# Replacements in a minibinder against a WGR domain-containing protein

The target is a WGR domain-containing protein from Desulfosarcina.

Target sequence: MTEIAAVKIKKPRQLSLFPEIICSAYLVATESPRSAFYRIWIEANAGLFMVCKESGGNDKVIDQRAWSFDSLEDARKLFDRKVKSKSNPDRKSPRKYTIVYNI

Starting binder sequence: MGEPRRVGRRLLFLVYRRLNRDFPGLRVLLVRGIYYREGDEYVYIFTIYARDEYGRREVIRQTKRVRDDRDEYVLREFRRQFRRTWPNR

Predicted structure:
């Protein structure tokens, strides 16, 4: 036990340097000329769950997002909905993603 | 790469206002940004703290490369990219 407890009082929420990755999915748009990609995962850290996402094309990340939740159940619902929506062959976007992995 | 600089307050406000106007499912609370030179481009990184239509906190970071650092041009190019990425986020 260290004096980090006193530091916690001085910060809104103290996050660990090593968040736990609960699940992760990687999707690519097979017909996209820019090789569009979409990574999404859940991090658990200090009682918070974050759905984290990064996406872009031509091997460059252009958009990163994180949504905070107090429960894994709610974080998992968003994660699953995003993966389902992105990989839906009938989605209205010209970028049709296929799942490379979902673990 | 050049030394990173803070995005000026004018451009931050313009981004804040434009996003709140153009994306009604997003309530932007704060916009921060840095930019730096990389070759013949300026690389802008905006961090947007927001709440979605369900009140959930959302942090958005977007990277936009431009050849010109005029505020109106950067705003236009950033908005174009943000609009393109919004429905499919």
């Amino acid at each position: 036990m260290t004096e980090i407890a006193a530091v916690k009082i001085k910060k809104p929420r103290q996050l660990s340097l090593f968040p736990e990755i609960i699940c992760s999915a990687y999707l690519v748009a097979t017909e996209s000329p820019r090789s569009a990609f979409y990574r999404i995962w859940i991090e658990a850290n200090a009682g918070l769950f974050m759905v984290c996402k990064e996406s872009g094309g031509n091997d460059k990340v252009i958009d990163q997002r994180a949504w905070s939740f107090d429960s894994l159940e709610d974080a998992r619902k968003l994660f699953d909905r995003k993966v389902k929506s992105k990989s839906n062959p009938d989605r209205k976007s010209p970028r049709k993603y296929t799942i490379v992995y979902n673990i | 790469m050049g030394e990173p600089r803070r995005v000026g307050r004018r451009l931050l406000f313009l981004v804040y206002r434009r996003l709140n106007r153009d994306f009604p499912g997003l309530r932007v609370l704060l916009v921060r940004g840095i930019y730096y030179r990389e070759g013949d481009e300026y690389v802008y990184i905006f961090t947007i703290y927001a709440r979605d239509e369900y009140g959930r906190r959302e942090v958005i970071r977007q990277t936009k490369r431009v050849r010109d650092d005029r505020d109106e041009y950067v705003l236009r190019e950033f908005r174009r990219q943000f609009r393109r990425t919004w429905p499919n986020r």

All structures and changes in binding are computational predictions, and none has been checked by measurement.

## Strand 3 and the C-terminal region

The first variant changes binder arginine 56 to tyrosine and threonine 63 to isoleucine, and ranks lower than the starting design, which remains the template. Both positions lie on strand 3. Tyr56 rests against target Phe69 as the arginine did. Ile63 keeps the backbone hydrogen bond to target Ile62 and adds packing against target Val61, Ile62 and Gln64, but binder Gln62 loses its packing against target Asp63.

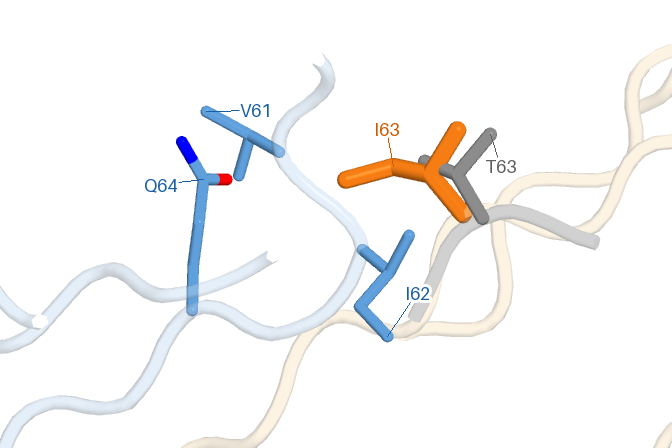
Threonine 63 (gray, old) to isoleucine (orange, new), with target Val61, Ile62 and Gln64 in blue. Dashes in these pictures mark polar contacts in a single prediction; the description keeps to bonds found in a majority of the models.

Changing arginine 57 to leucine and isoleucine 60 to glutamate is predicted to weaken binding greatly. In the template, Arg57 pairs with the backbone of target Ser68 and Ile60 lies against target Arg65. The variant cannot be placed reliably on the target, so its contacts are unknown.

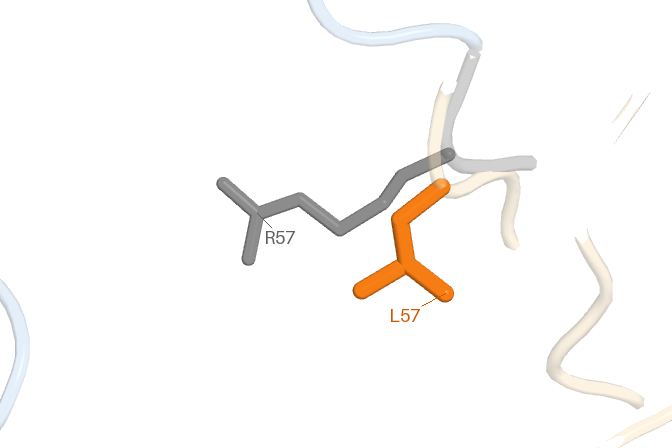
Arginine 57 to leucine, overlaid on the template's pose, with no target residue near enough to draw.

With glutamine 62 changed to leucine and arginine 89 to glutamine, the design ranks far lower. No dependable complex emerges. Leucine cannot reproduce the side-chain hydrogen bond from Gln62 to target Asp63, and glutamine may cover target Arg65 and Trp67 less well than the binder's terminal arginine does.

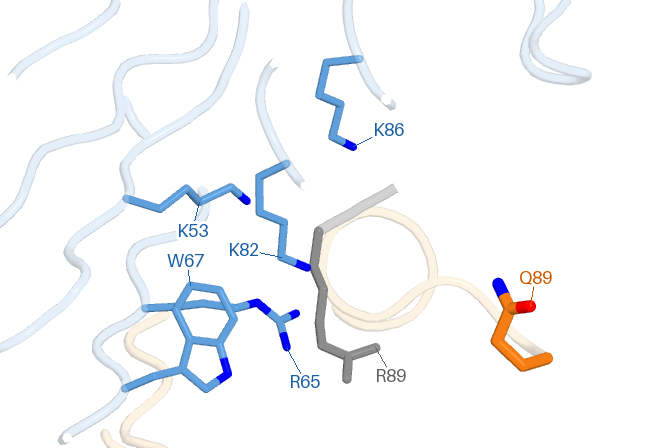
Arginine 89 to glutamine, overlaid on the template's pose, near target Arg65, Trp67 and Lys82.

Replacements of leucine 75 to phenylalanine and proline 87 to glutamate, both in helix 2, are predicted to strengthen binding greatly. Neither position touches the target consistently before or after, so the contacts do not explain the gain. Removing proline may let the end of the helix form more regularly. This variant becomes the template.

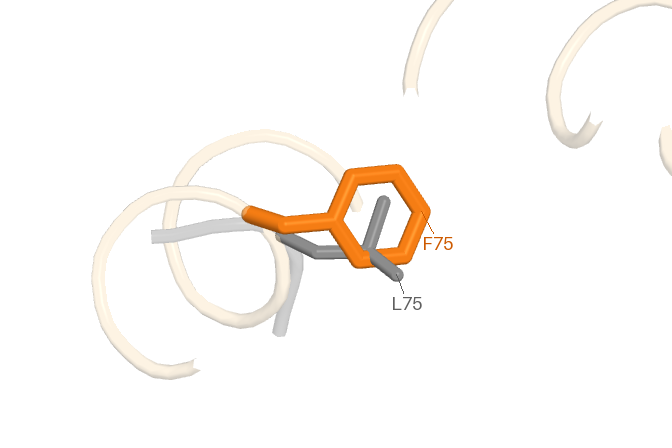
Leucine 75 to phenylalanine, with no target residue near enough to draw.

A variant changing arginine 56 to threonine and isoleucine 60 to lysine ranks far below the new template. Its position on the target is uncertain. Threonine may offer target Phe69 less surface, and lysine would put a positive charge where isoleucine meets target Arg65.

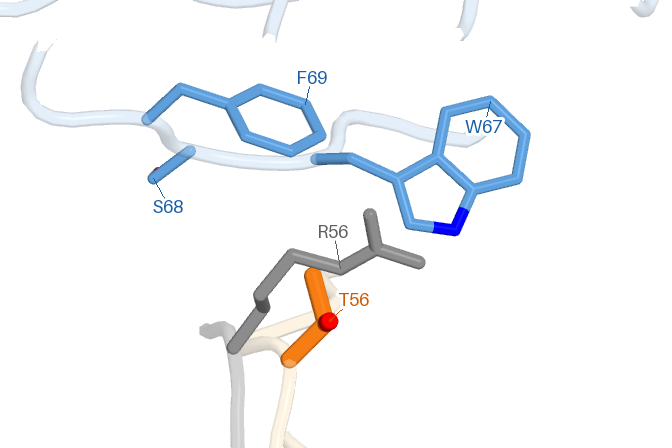
Arginine 56 to threonine, beside target Trp67, Ser68 and Phe69.

Changing arginine 56 to tryptophan and glutamine 81 to arginine is predicted to impair binding severely. The new residues keep their respective target partners, Phe69 and Ile62. Binder Thr85 gains contact with target Ile62, while binder Arg65 leaves target Lys60. These modest differences do not account for so large a drop.

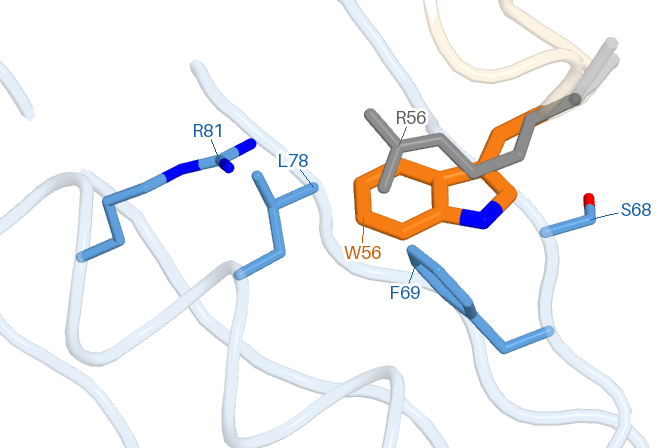
Arginine 56 to tryptophan, with target Phe69, Leu78 and Arg81.

## Helix 2 and the target's basic loop

The variant that changes phenylalanine 82 to leucine and asparagine 88 to aspartate ranks far higher and becomes the template. Phe82 only grazed target Arg65, and Leu82 has no stable target partner. Asn88 made a backbone hydrogen bond to target Lys86. Asp88 instead makes one to target Lys53, forms salt bridges with target Arg91 and Arg95, and hydrogen-bonds to target Tyr97.

Binder Arg84 now reaches target Gly56, Ile62 and Arg95, while binder Gln81 leaves Ile62. In this model binder Glu87 also engages target Arg91, Ser93 and Arg95. A good match between acidic side chains and this basic loop is a plausible explanation, although neither replacement is tested alone.

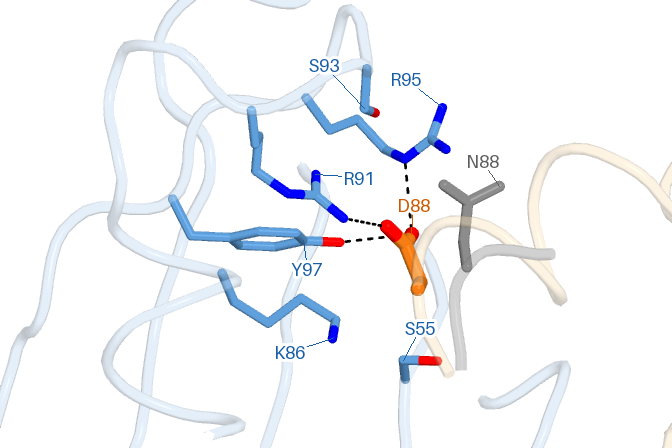
Asparagine 88 to aspartate, with target Lys86, Arg91, Arg95 and Tyr97.

Predicted binding weakens sharply on changing arginine 56 to aspartate and aspartate 88 to arginine. Asp56 hardly reaches target Phe69. Arg88 gives up the salt bridges and brings a positive charge close to target Arg95, which probably repels it. Binder Arg84 also loses its hold on target Gly56 and Ile62.

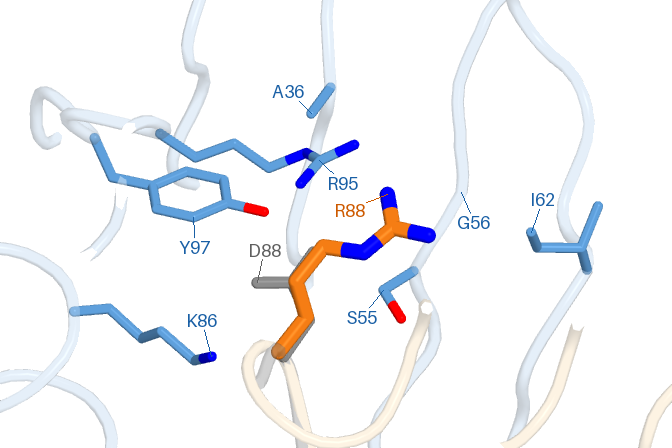
Aspartate 88 to arginine, near target Lys86, Arg95 and Tyr97.

Changing glutamate 87 to methionine and arginine 89 to tyrosine gives a variant that ranks far lower. Methionine loses the glutamate's hydrogen bond to target Ser93 and salt bridge to target Arg95. Tyr89 leaves target Arg65 and Trp67 for target Ala36, Gly56, Ile62 and Arg95. The new packing apparently does not make up for the lost interactions.

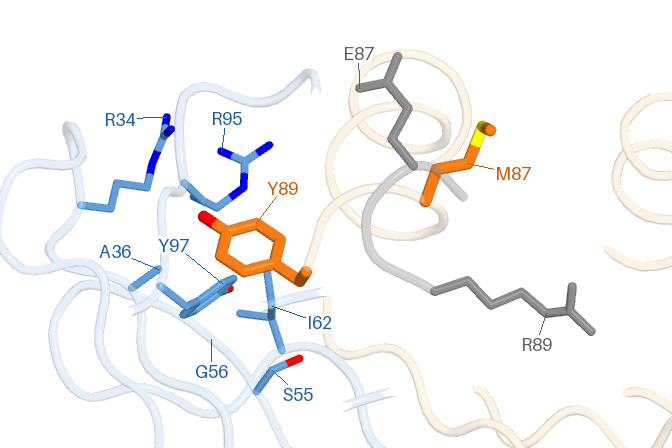
Arginine 89 to tyrosine and glutamate 87 to methionine, with the template overlaid on the new pose, near target Ala36, Ile62 and Arg95.

## The paired strands and the helix end

Replacements of arginine 56 to methionine and arginine 61 to asparagine are predicted to impair binding greatly. Met56 still meets target Phe69, and Asn61 keeps the backbone pairing with target Gln64 while adding a hydrogen bond to it. The cost may be indirect: binder Glu58 loses its hydrogen bond to target Trp67, and binder Arg84 leaves target Gly56 and Ile62.

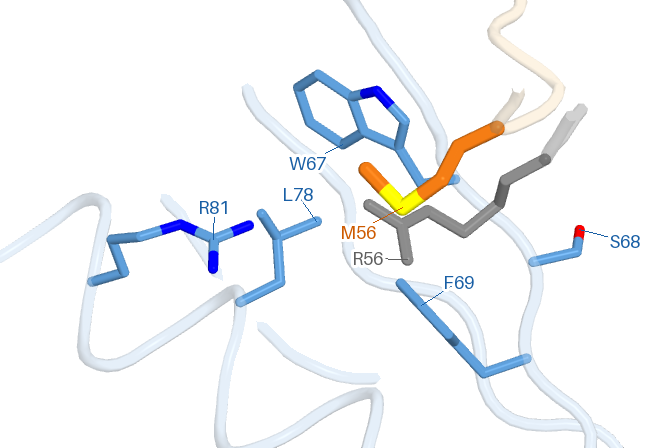
Arginine 56 to methionine, with target Trp67, Phe69 and Arg81.

The next variant changes glutamate 58 to tryptophan and glutamate 87 to serine, and ranks far lower. Glu58 had formed a salt bridge with target Arg65 and a hydrogen bond with target Trp67. The binder now docks differently, with Trp58 against target Ile4, Ala5 and Ala6 and Ser87 without a lasting contact. This suggests that one or both glutamates help to position the binder.

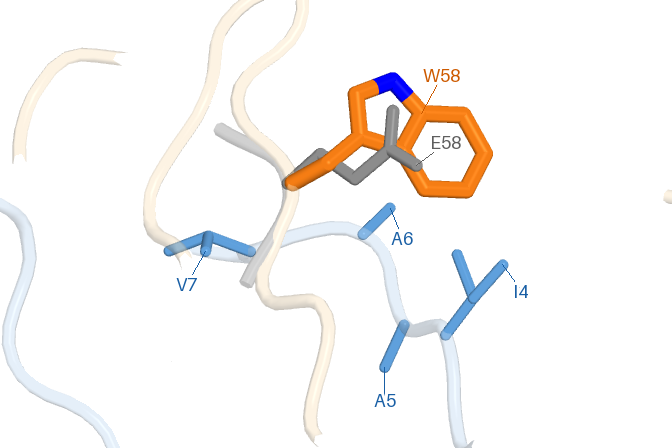
Glutamate 58 to tryptophan, with the template overlaid on the new pose, beside target Ile4, Ala5 and Ala6.

A large loss of binding is predicted for aspartate 52 to isoleucine together with aspartate 88 to methionine. The modelling finds no convincing arrangement for the complex. Asp52, on strand 2, only brushes target Trp67 in the template, whereas Asp88 makes salt bridges that methionine cannot. Losing these is a likely cause, though an effect of Ile52 is not excluded.

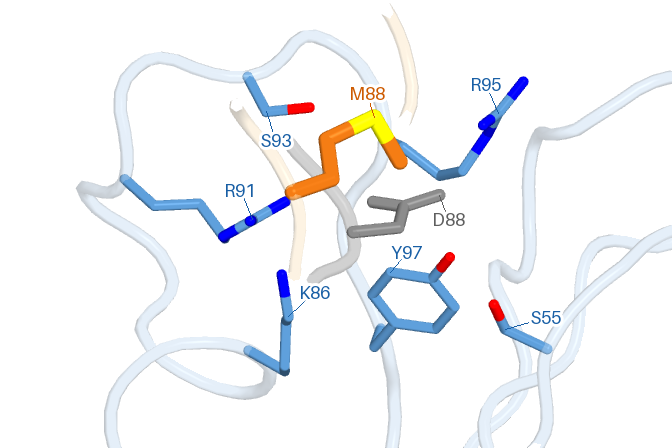
Aspartate 88 to methionine, with target Arg91, Arg95 and Tyr97.

When glutamate 87 is changed to proline and aspartate 88 to asparagine, restoring the starting residues, the design ranks far lower. Pro87 makes no persistent contact, Asn88 hydrogen-bonds to target Lys86, and the salt bridges to the loop disappear. Binder Phe75 and Leu82 are still present, so they cannot sustain the template's rank without the acidic pair.

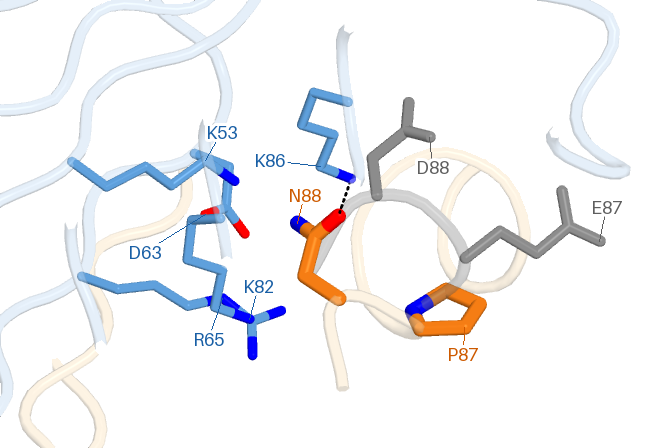
Aspartate 88 to asparagine and glutamate 87 to proline, with the template overlaid on the new pose, near target Lys53, Arg65 and Lys86.

Changing threonine 85 to arginine and aspartate 88 to glutamine is predicted to weaken binding markedly. Arg85 keeps the threonine's packing against target Ile62 and Asp63 and adds a salt bridge to Asp63, but sits near the positive charge of target Lys53. Gln88 touches target Arg95 without the aspartate's salt bridges, suggesting that polarity alone is insufficient here.

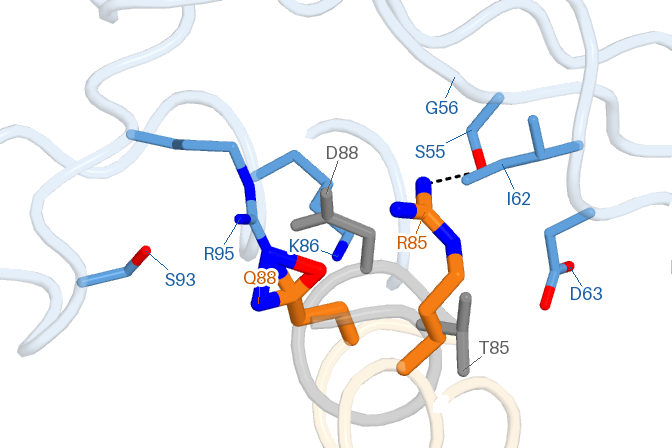
Aspartate 88 to glutamine and threonine 85 to arginine, with target Ile62, Asp63, Lys86 and Arg95.

Glutamate 58 to arginine, combined with arginine 84 to tyrosine, ranks far below the template. No trustworthy binding mode is found. Arg58 would face target Arg65 with a like charge, and tyrosine may fit poorly where Arg84 hydrogen-bonds to the backbone of target Gly56.

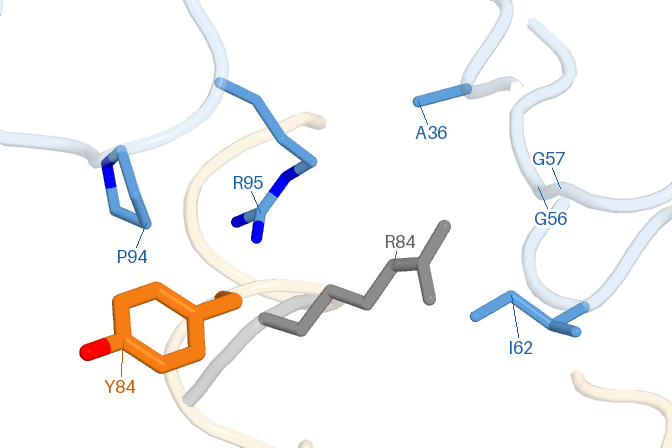
Arginine 84 to tyrosine, overlaid on the template's pose, near target Gly56, Ile62 and Arg95.

## Binder position 87 and target Ser93 and Arg95

Replacements of valine 59 to alanine and glutamate 87 to alanine are predicted to impair binding strongly. Backbone hydrogen bonds survive, from Ala59 to target Ala66 and from Ala87 to target Arg91, but the glutamate's interactions with target Ser93 and Arg95 are gone. Alanine also favors strands less than valine does, which may add to the loss.

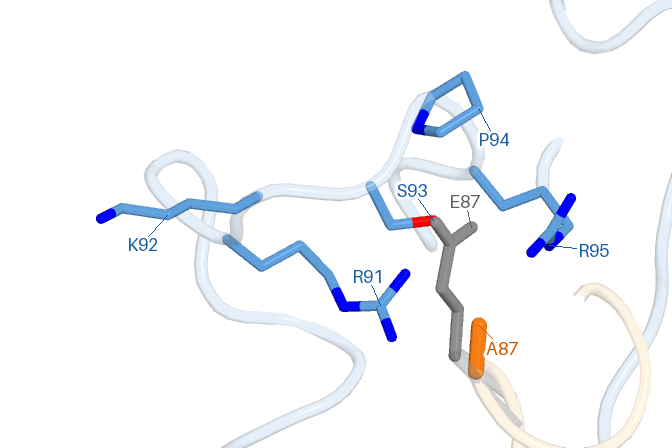
Glutamate 87 to alanine, with target Arg91, Ser93 and Arg95.

A variant changing arginine 61 to tyrosine and glutamate 87 to aspartate ranks far lower. Tyr61 keeps the backbone pairing with target Gln64 and leans against that residue. Asp87 retains the charge but loses the salt bridge to target Arg95 and the hydrogen bond to target Ser93, presumably because it is shorter. Hydrogen bonds from binder Glu58 to target Trp67 and from binder Arg84 to target Gly56 also disappear.

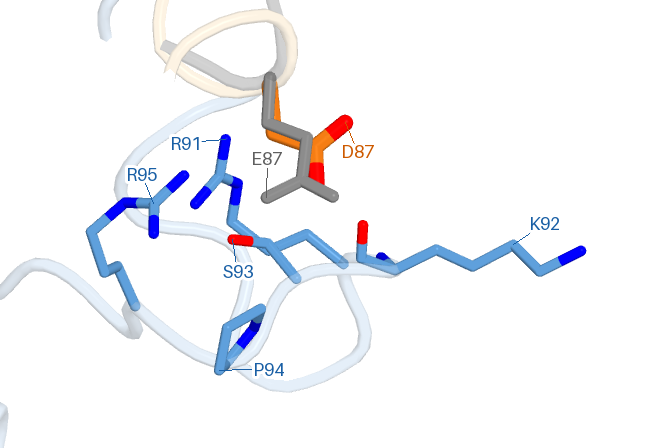
Glutamate 87 to aspartate, beside target Arg91, Ser93 and Arg95.

Much weaker binding is predicted on changing threonine 85 to glycine and glutamate 87 to methionine. The binder shifts, leaving Gly85 and Met87 with only backbone hydrogen bonds, to target Arg95 and Arg65 respectively. Glycine removes the packing against target Ile62 and Asp63 and may loosen the helix, while methionine offers the basic loop no opposing charge.

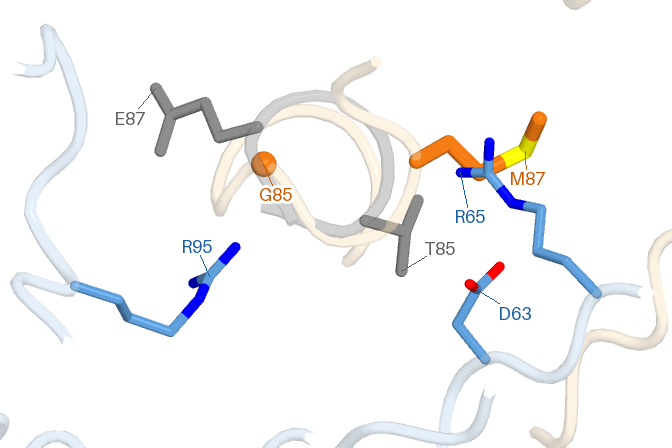
Glutamate 87 to methionine and threonine 85 to glycine, with the template overlaid on the new pose, near target Asp63, Arg65 and Arg95.

With valine 59 changed to glutamine and glutamate 87 to aspartate, the design ranks lower. Gln59 preserves the backbone pairing with target Ala66, and Asp87 again lacks the salt bridge to target Arg95. The drop is smaller than when Asp87 accompanies Tyr61, although the contacts change in much the same way and do not explain the difference.

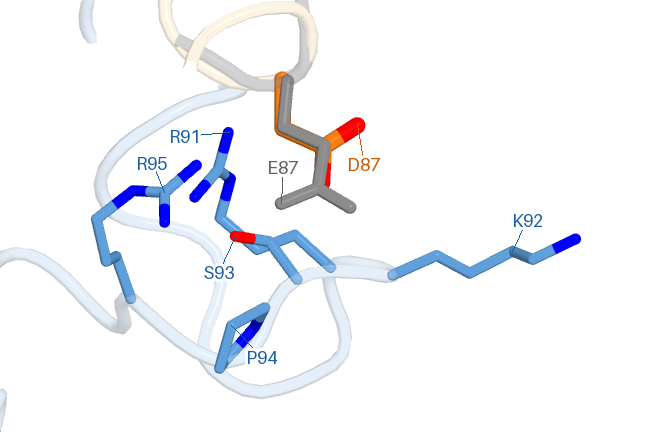
Glutamate 87 to aspartate, with the target loop from Arg91 to Arg95.

## The interface as a whole

The best design carries leucine 75 to phenylalanine, phenylalanine 82 to leucine, proline 87 to glutamate and asparagine 88 to aspartate. It ranks far higher than the starting design, and its interface is predicted with confidence.

Final binder sequence: MGEPRRVGRRLLFLVYRRLNRDFPGLRVLLVRGIYYREGDEYVYIFTIYARDEYGRREVIRQTKRVRDDRDEYVFREFRRQLRRTWEDR

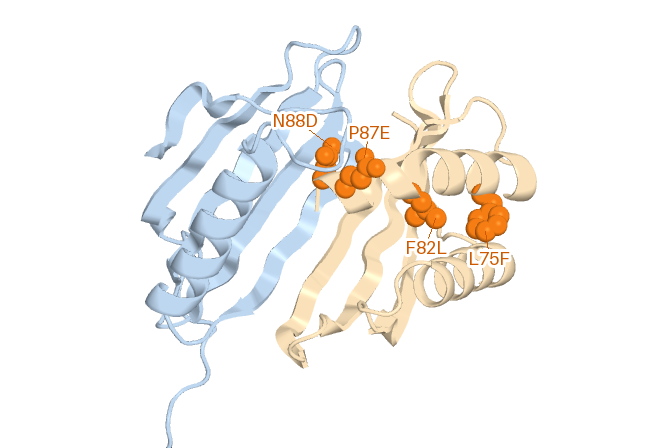
The whole final complex, with the target in pale blue, the binder in pale orange and side chains that differ from the start as orange spheres.

The predictions favor a binder that pairs a strand with the target and presents an acidic helix end to its basic loop. Because replacements come in pairs, preferences at single positions are inferences. On strand 3, binder Val59, Arg61 and Thr63 pair through their backbones with target Ala66, Gln64 and Ile62. The favored side chains are glutamate at 58 for target Arg65 and Trp67, a hydrophobic residue at 60 against target Arg65, and a hydrogen-bonding residue at 62 for target Asp63. No variant replacing binder Arg56, beside target Phe69, ranks higher.

At the helix end, the predictions favor glutamate at 87, long enough to reach target Ser93 and Arg95, and aspartate at 88 for target Arg91, Arg95 and Tyr97. Around them, binder Arg84 and Thr85 cover target Ile62, and binder Arg89 lies against target Arg65 and Trp67. The predictions argue against removing or reversing the negative charge at binder positions 58, 87 and 88, shortening Glu87, placing a charge at position 60, and trading these polar interactions for extra hydrophobic packing.